Scientist: The target is a gpW family head-tail joining protein from Rhodopseudomonas, possibly one domain of it: MANLIVINGVSVDLDEPCAVVAALKRAEMEITLGGGVIAARFEDHEVSWTAANLSRLQDMIADYERKCAAAQGLRTRYAKRLRFVR

The starting binder is a nanobody, numbered sequentially along its chain: QVQLQESGGGLVQAGGSLRLSCAASGSISSFLVVGWYRQAPGKQRELVAHSYRTGSLYYADSVKGRFTISRDNAKNTVYLQMNSLKPEDTAVYYCNALKDGPHGRNEEYWGQGTQVTVSS

Structure prediction before any mutation:
């Protein structure tokens, strides 16, 4: 079963970190531009973000940006290894 | 901006099939995730299927084995093939996409919806 996060009515698989970053950055932009509250629902809990605690959302974005970059770096290292298999 | 337009809905008898199309006004290769949601009268909108740019797919348990999501990059179109339709599949079906935007700005798009009605 996919482990979904639902952000403002849009569901994203947490095992897809680059998509998670995109959904979280969309939420950040909406708060920054329009204020208000954005909620995210995990399988077992819900969190809410506002301008007052926006730094918590930004921390989560940074975490998933690192996960997204790691996934891309692993693919790059694997491709280089294949070239040297002779 | 990308626009999404659904088509292919209609009235069909139980056990029948329909194929929904979601035509995008731009390249769908930039969609980090694209999928289908549905909303029946008086109910909350629910996820039906996702297609991720990584190749991963997701299907709601209620549609597994009956529905198939696919992409056609040449036509910039996403499909939902719906087989063995049941009256409980009756809903407005929406296409949704989350795009990798310029300068790290990510964008979300929704279509206007297409009605699917399955009679018993």
């Amino acid at each position: 079963m996919a482990n979904l996060i639902v952000i403002n009515g849009v569901s994203v698989d947490l095992d897809e970190p680059c998509a998670v970053v995109a959904a979280l950055k969309r939420a950040e932009m909406e708060i920054t531009l329009g204020g208000g509250v954005i909620a995210a629902r995990f399988e077992d809990h819900e969190v809410s973000w506002t301008a007052a605690n926006l730094s918590r959302l930004q921390d989560m974005i940074a975490d998933y940006e690192r996960k997204c970059a790691a996934a891309q770096g692993l693919r790059t290292r694997y491709a280089k290894r294949l070239r040297f298999v002779r | 901006q990308v626009q999404l337009q659904e088509s292919g809905g209609g009235l069909v008898q139980a056990g029948g099939s329909l194929r929904l199309s979601c035509a995008a006004s731009g390249s769908i290769s930039s969609f980090l995730v694209v999928g289908w949601y549905r909303q029946a009268p008086g109910k909350q909108r629910e996820l039906v299927a996702h297609s991720y740019r990584t190749g991963s797919l997701y299907y709601a348990d209620s549609v597994k084995g009956r529905f198939t999501i696919s992409r056609d990059n040449a036509k910039n179109t996403v499909y939902l093939q719906m087989n063995s339709l049941k009256p409980e599949d009756t809903a407005v079906y929406y296409c949704n996409a989350l795009k990798d935007g310029p300068h790290g700005r990510n964008e979300e798009y929704w279509g206007q919806g297409t009605q699917v009605t399955v009679s018993s």

How does it sit?

Colleague: It spans a strand, a loop and a helix of the target. Framework Tyr37 and CDR2's His50 hydrogen-bond to the backbone of target Ser11, and Tyr52 to that of target Asp13. Binder Thr54 and Ser56 hydrogen-bond to target Glu16, while CDR1 and CDR3 rest against the helix. All structures and outcomes here are computed, not measured, with binding judged from each variant's predicted interface.

Scientist: Does changing tyrosine 58 to lysine, in CDR2, strengthen or weaken the complex?

Colleague: It greatly weakens the predicted complex. The tyrosine lies against target Ala2 and Leu4, and with lysine the binder cannot be placed reliably. A charge may be unwelcome beside those nonpolar residues.

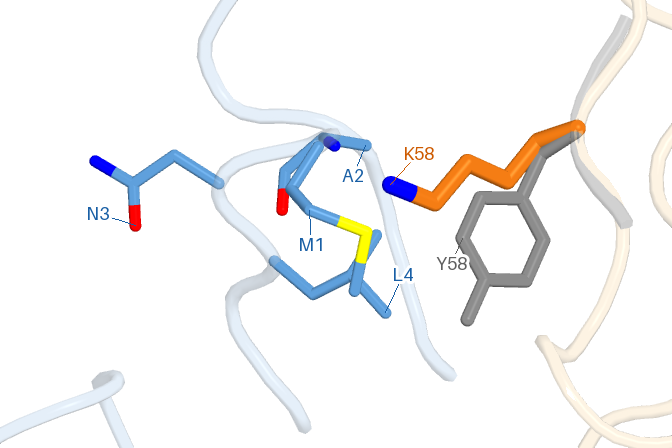
Tyrosine 58 to lysine on the earlier pose, near target Ala2 and Leu4, with the old side chain gray, the new one orange and target residues blue. Dashes in these pictures mark polar contacts in a single prediction; the text follows the consensus of the predictions, so the two can differ.

Scientist: Is binding diminished by glycine 104 to asparagine, in CDR3?

Colleague: No, predicted binding is about the same. Glycine grazes target Lys25 and asparagine grazes target Met29, so neither seems to contribute much.

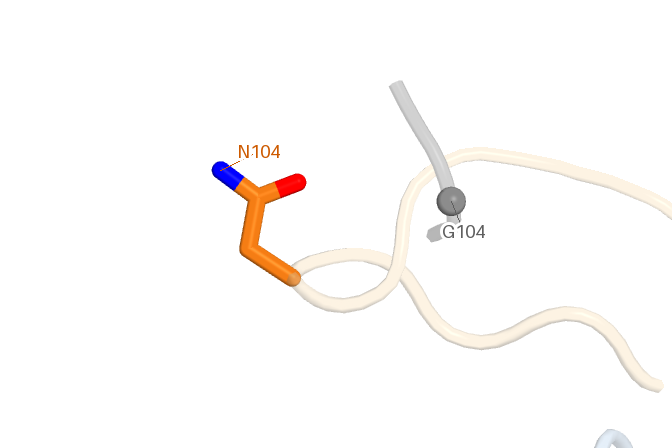
Glycine 104 to asparagine, with the old binder laid onto the new pose and no target residue close enough to draw.

Scientist: What do threonine 54 to proline and asparagine 96 to isoleucine do together?

Colleague: They sharply weaken the modelled complex, leaving no dependable pose. Thr54 bonds to target Glu16, whereas CDR3's Asn96 only brushes target Val10. Proline could distort CDR2, but either change may be responsible.

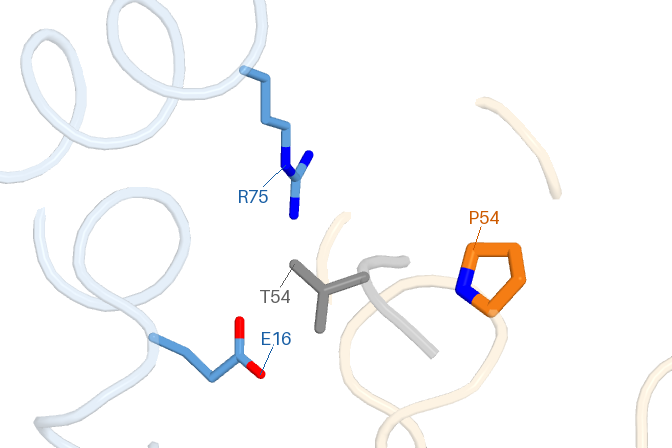
Threonine 54 to proline on the earlier pose, near target Glu16 and Arg75.

Scientist: I'm curious whether asparagine 106 to glycine leaves the target bound more firmly.

Colleague: Yes, far more firmly in the prediction. Asparagine rests on target Ala22, while glycine forms a backbone-to-backbone hydrogen bond with it. Binder His103 and Arg105 gain contact with target Lys25, and a like-charge encounter between binder Glu108 and target Glu30 disappears. Removing the side chain probably lets CDR3 settle against the helix. This candidate becomes the parent sequence.

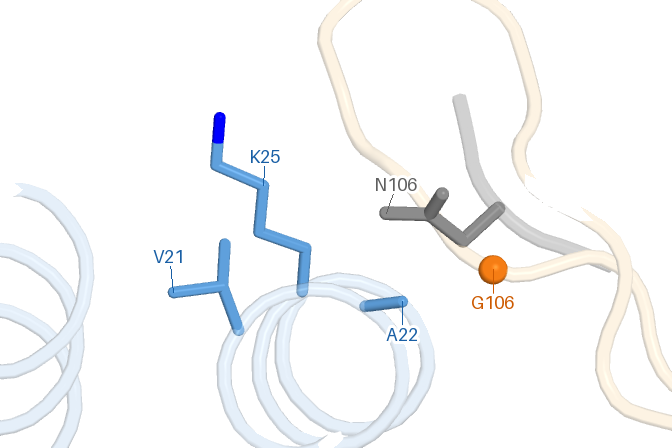
Asparagine 106 to glycine, with target Val21, Ala22 and Lys25.

Scientist: What's the effect of serine 56 to lysine with arginine 105 to valine?

Colleague: Positive, as predicted, and both changes carry forward. Lys56 trades serine's hydrogen bond for salt bridges to target Asp13 and Asp15, and lies along target Glu16. Val105 keeps arginine's contacts with target Lys25, Arg26 and Met29 without bringing positive charge to that basic patch. Binder Gly106 also gains a backbone bond to target Arg26. Both changes make chemical sense, but their shares cannot be separated.

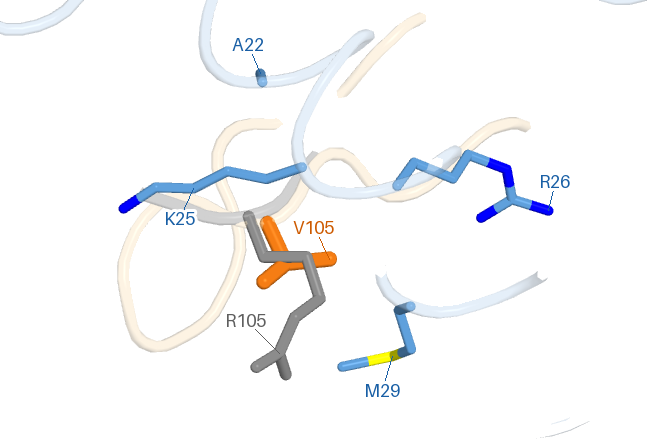
Arginine 105 to valine, with target Ala22, Lys25, Arg26 and Met29.

Scientist: Does leucine 32 to threonine, with glycine 104 to serine, strengthen or weaken the complex?

Colleague: It is expected to weaken it greatly. In CDR1, leucine touches target Ala19, while threonine also reaches target Cys18 and bonds to Ala19's backbone. Ser104 stays peripheral. However, binder His103 loses its bond to target Lys25, and Val105 loses target Lys25 and Arg26. The local gains apparently cannot offset a loosened CDR3, whichever change causes it.

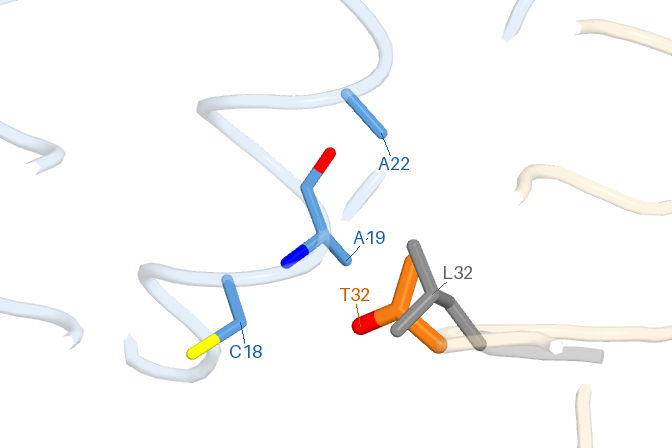
Leucine 32 to threonine, with target Cys18, Ala19 and Ala22.

Scientist: Is binding diminished in the lysine 56 to leucine candidate?

Colleague: Yes, predicted binding drops steeply. The salt bridges to target Asp13 and Asp15 vanish, the pose shifts, and leucine ends up against target Cys18. Binder Tyr58 also leaves target Leu4. That acidic stretch seems to need a polar partner here.

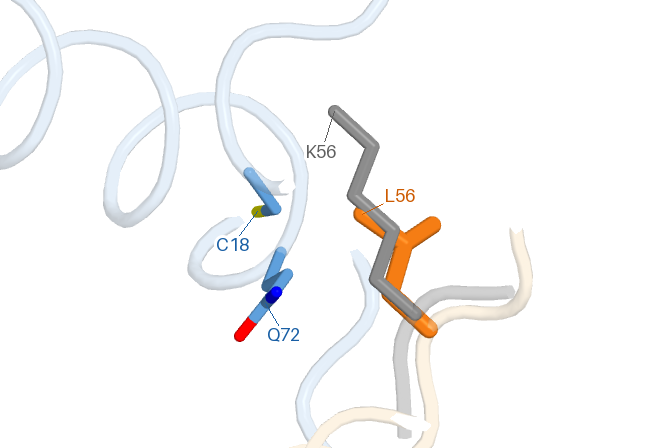
Lysine 56 to leucine, with the old binder laid onto the new pose near target Cys18 and Gln72.

Scientist: What does glycine 104 to asparagine do in the current parent sequence?

Colleague: Nothing notable to the computed strength. Both residues only skim target Val21, Ala22 and Lys25.

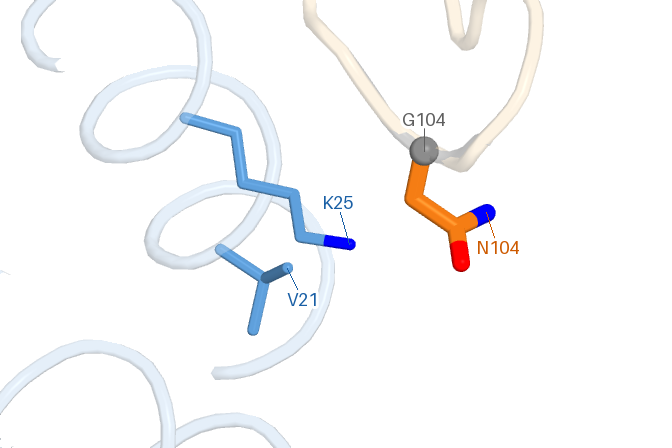
Glycine 104 to asparagine, with target Val21 and Lys25.

Scientist: Would leucine 32 to proline leave the target more firmly bound than the parent sequence does?

Colleague: No, much less firmly in the model. Proline keeps target Ala19 and adds Cys18, but binder His103 and Val105 lose the same contacts as in the threonine candidate. Since this change stands alone, it suggests that leucine helps hold the helix where CDR3 can reach it.

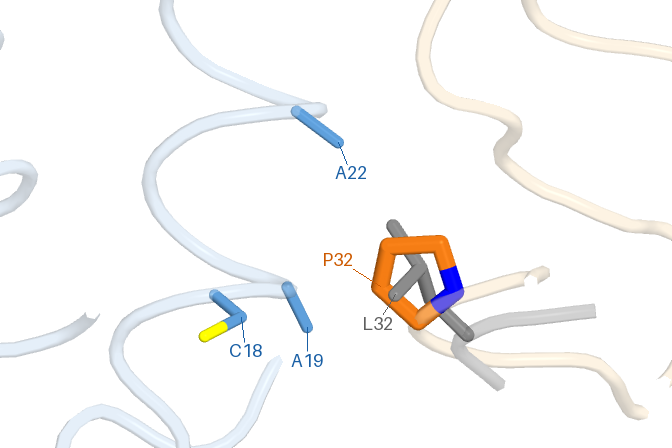
Leucine 32 to proline, with target Cys18, Ala19 and Ala22.

Scientist: What's the effect of threonine 54 to aspartate plus glycine 106 to methionine?

Colleague: Strongly negative in the prediction, with no trustworthy placement. Aspartate could repel threonine's partner, target Glu16. Methionine could crowd the spot where glycine's backbone bonds to target Ala22 and Arg26. Either might suffice.

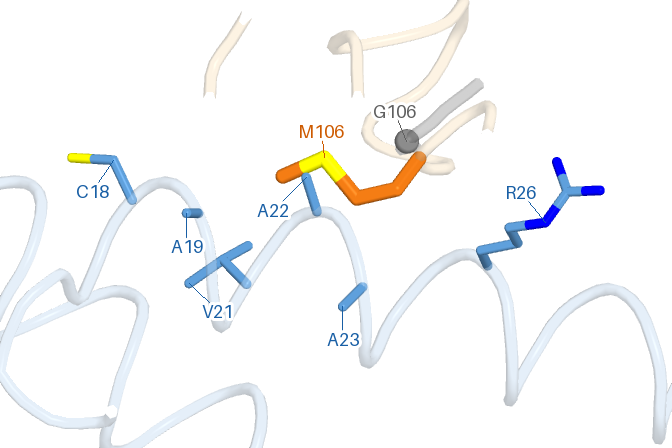
Glycine 106 to methionine on the earlier pose, near target Ala19, Ala22, Ala23 and Arg26.

Scientist: Do tyrosine 52 to isoleucine and glycine 104 to isoleucine strengthen or weaken the complex?

Colleague: They are predicted to weaken it severely, and the pose becomes uncertain. Tyr52 bonds to target Asp13's backbone and covers Asp13, Glu16 and Ala19, while Gly104 hardly engages. Losing the tyrosine is the likelier cause, though this pair cannot establish it.

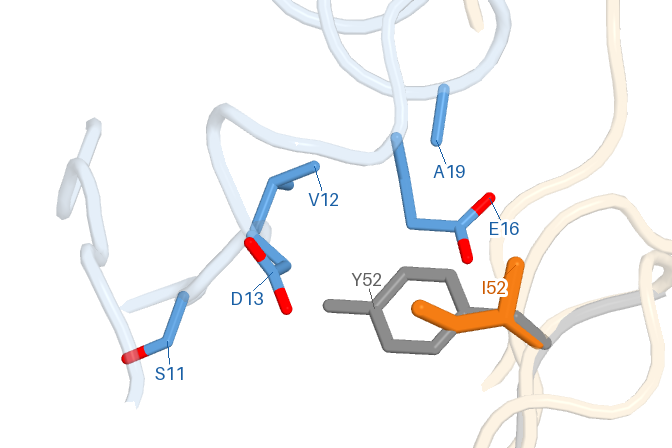
Tyrosine 52 to isoleucine on the earlier pose, near target Asp13, Glu16 and Ala19.

Scientist: Is binding diminished by valine 105 to aspartate?

Colleague: Yes, the modelled binding is weaker. Aspartate keeps target Lys25 but loses Arg26 and Met29, and binder Gly106 loses its bond to target Arg26. Despite the nearby positive charges, no salt bridge appears. Covering the nonpolar parts of those side chains seems to matter more.

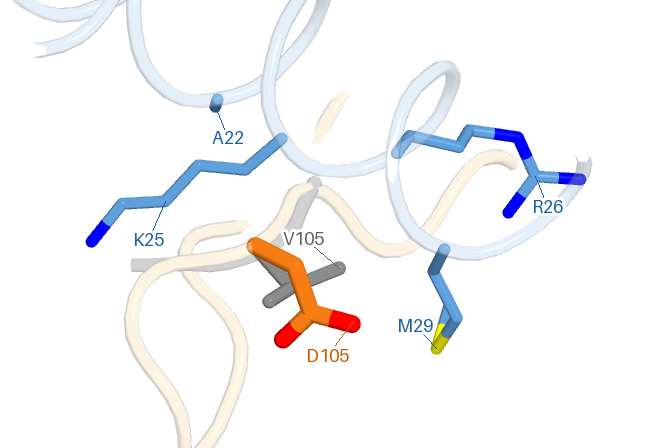
Valine 105 to aspartate, with target Ala22, Lys25, Arg26 and Met29.

Scientist: What does glutamate 108 to isoleucine, in CDR3, do to the strength of the complex?

Colleague: It strengthens the predicted complex, giving a new parent sequence. Glutamate touches target Val10 and forms a salt bridge with target Arg26, and isoleucine keeps only Val10. Binder Leu98 gains target Ala19, while Trp110 leaves Val10. A hydrophobic partner for that valine may be worth more than the salt bridge.

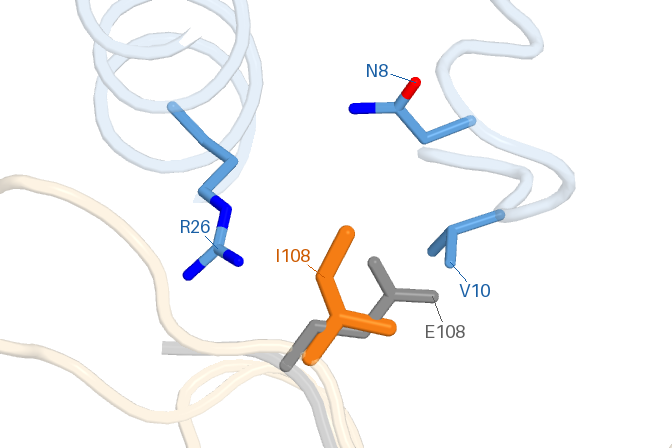
Glutamate 108 to isoleucine, with target Asn8, Val10 and Arg26.

Scientist: I'd like to know whether threonine 54 to serine holds the target more firmly.

Colleague: No, about as firmly by prediction. Serine keeps the hydrogen bond to target Glu16, and threonine's extra packing appears dispensable.

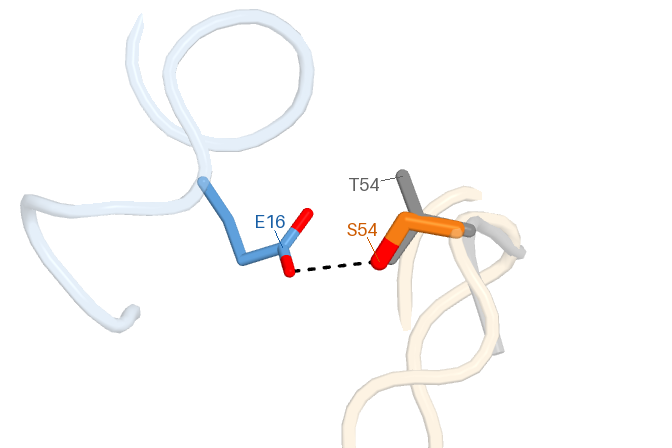
Threonine 54 to serine, with target Glu16.

Scientist: What's the effect of tyrosine 58 to serine?

Colleague: Neutral, computationally. Tyrosine now touches only target Ala2, and serine makes no lasting contact. The earlier lysine result may therefore reflect lysine itself more than the missing ring, although the parent sequence differed then.

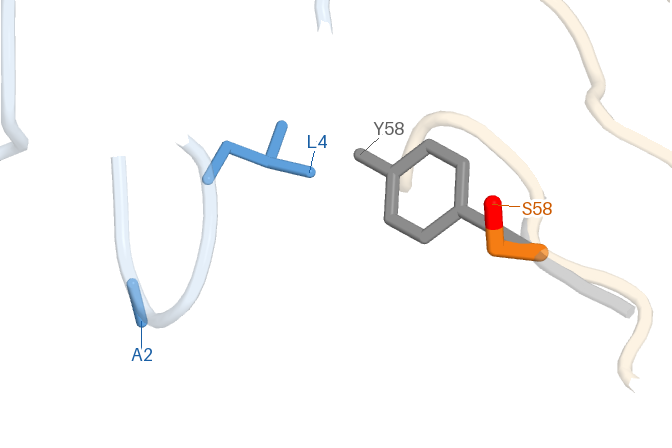
Tyrosine 58 to serine, with target Ala2 and Leu4.

Scientist: Does tyrosine 52 to histidine strengthen or weaken the complex?

Colleague: It weakens the modelled complex greatly, and no convincing pose remains. The smaller ring probably cannot both reach target Asp13's backbone and cover Glu16 and Ala19. This single change supports the earlier suspicion about losing Tyr52.

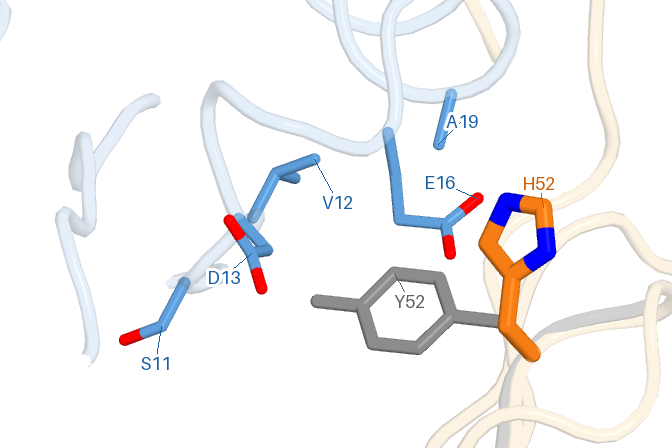
Tyrosine 52 to histidine on the earlier pose, near target Asp13, Glu16 and Ala19.

Scientist: Is binding diminished by threonine 54 to arginine with glycine 104 to asparagine?

Colleague: No, expected binding is essentially unchanged. Arginine replaces the hydrogen bond to target Glu16 with a salt bridge, and Asn104 remains marginal. Elsewhere, binder Leu32 gains target Cys18 while Val105 loses target Arg26, so gains and losses may cancel.

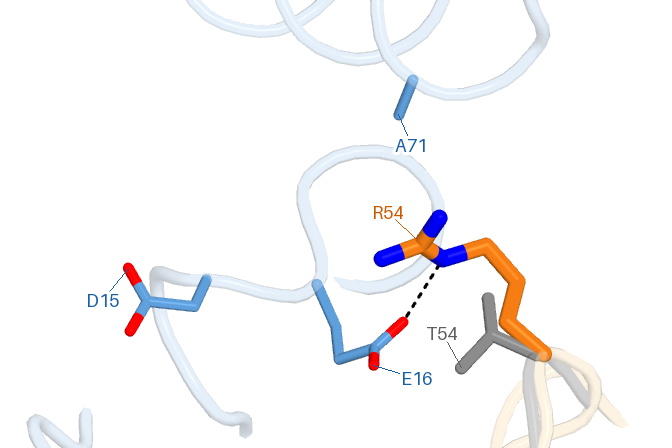
Threonine 54 to arginine, with target Asp15, Glu16 and Ala71.

Scientist: What do histidine 50 to threonine and threonine 54 to isoleucine do?

Colleague: Nothing notable to predicted strength. Thr50 gives up histidine's bond to target Ser11 and scarcely reaches it. Ile54 loses the bond to target Glu16 but rests against it and target Arg75. Neither hydrogen bond looks essential, though the new packing may compensate.

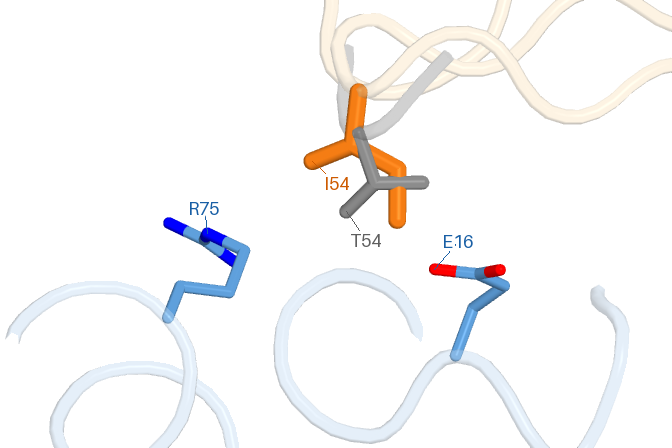
Threonine 54 to isoleucine, with target Glu16 and Arg75.

Scientist: Which design is best overall?

Colleague: The one combining serine 56 to lysine, arginine 105 to valine, asparagine 106 to glycine and glutamate 108 to isoleucine. Its predicted binding is far better than the start's, and its interface is confidently modelled.

Its sequence is: QVQLQESGGGLVQAGGSLRLSCAASGSISSFLVVGWYRQAPGKQRELVAHSYRTGKLYYADSVKGRFTISRDNAKNTVYLQMNSLKPEDTAVYYCNALKDGPHGVGEIYWGQGTQVTVSS

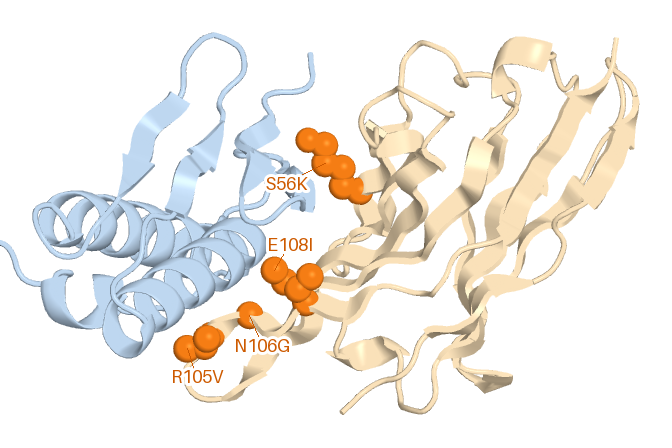
The whole final complex, with the target pale blue, the binder pale orange and the changed side chains as orange spheres.

Scientist: So what does this target want from a binder?

Colleague: Along the target's strand and acidic loop, the predictions favor Tyr52 against Asp13, Glu16 and Ala19, and Lys56 paired with Asp13. Along its helix, they favor Leu32 on Ala19, Gly106 bonding through its backbone to Ala22 and Arg26, and a nonpolar Val105 across Lys25, Arg26 and Met29. Hydrophobic Ile108 suits target Val10. Binder Tyr37, Leu98 and His103 add contacts but are never varied, and positions 50, 54, 58 and 104 tolerate some substitutions.

The predictions argue against replacing Tyr52 or Leu32, and against a side chain at 106, leucine at 56, aspartate at 105 or lysine at 58. Proline and aspartate at 54 are suspect, though each appears only alongside another change.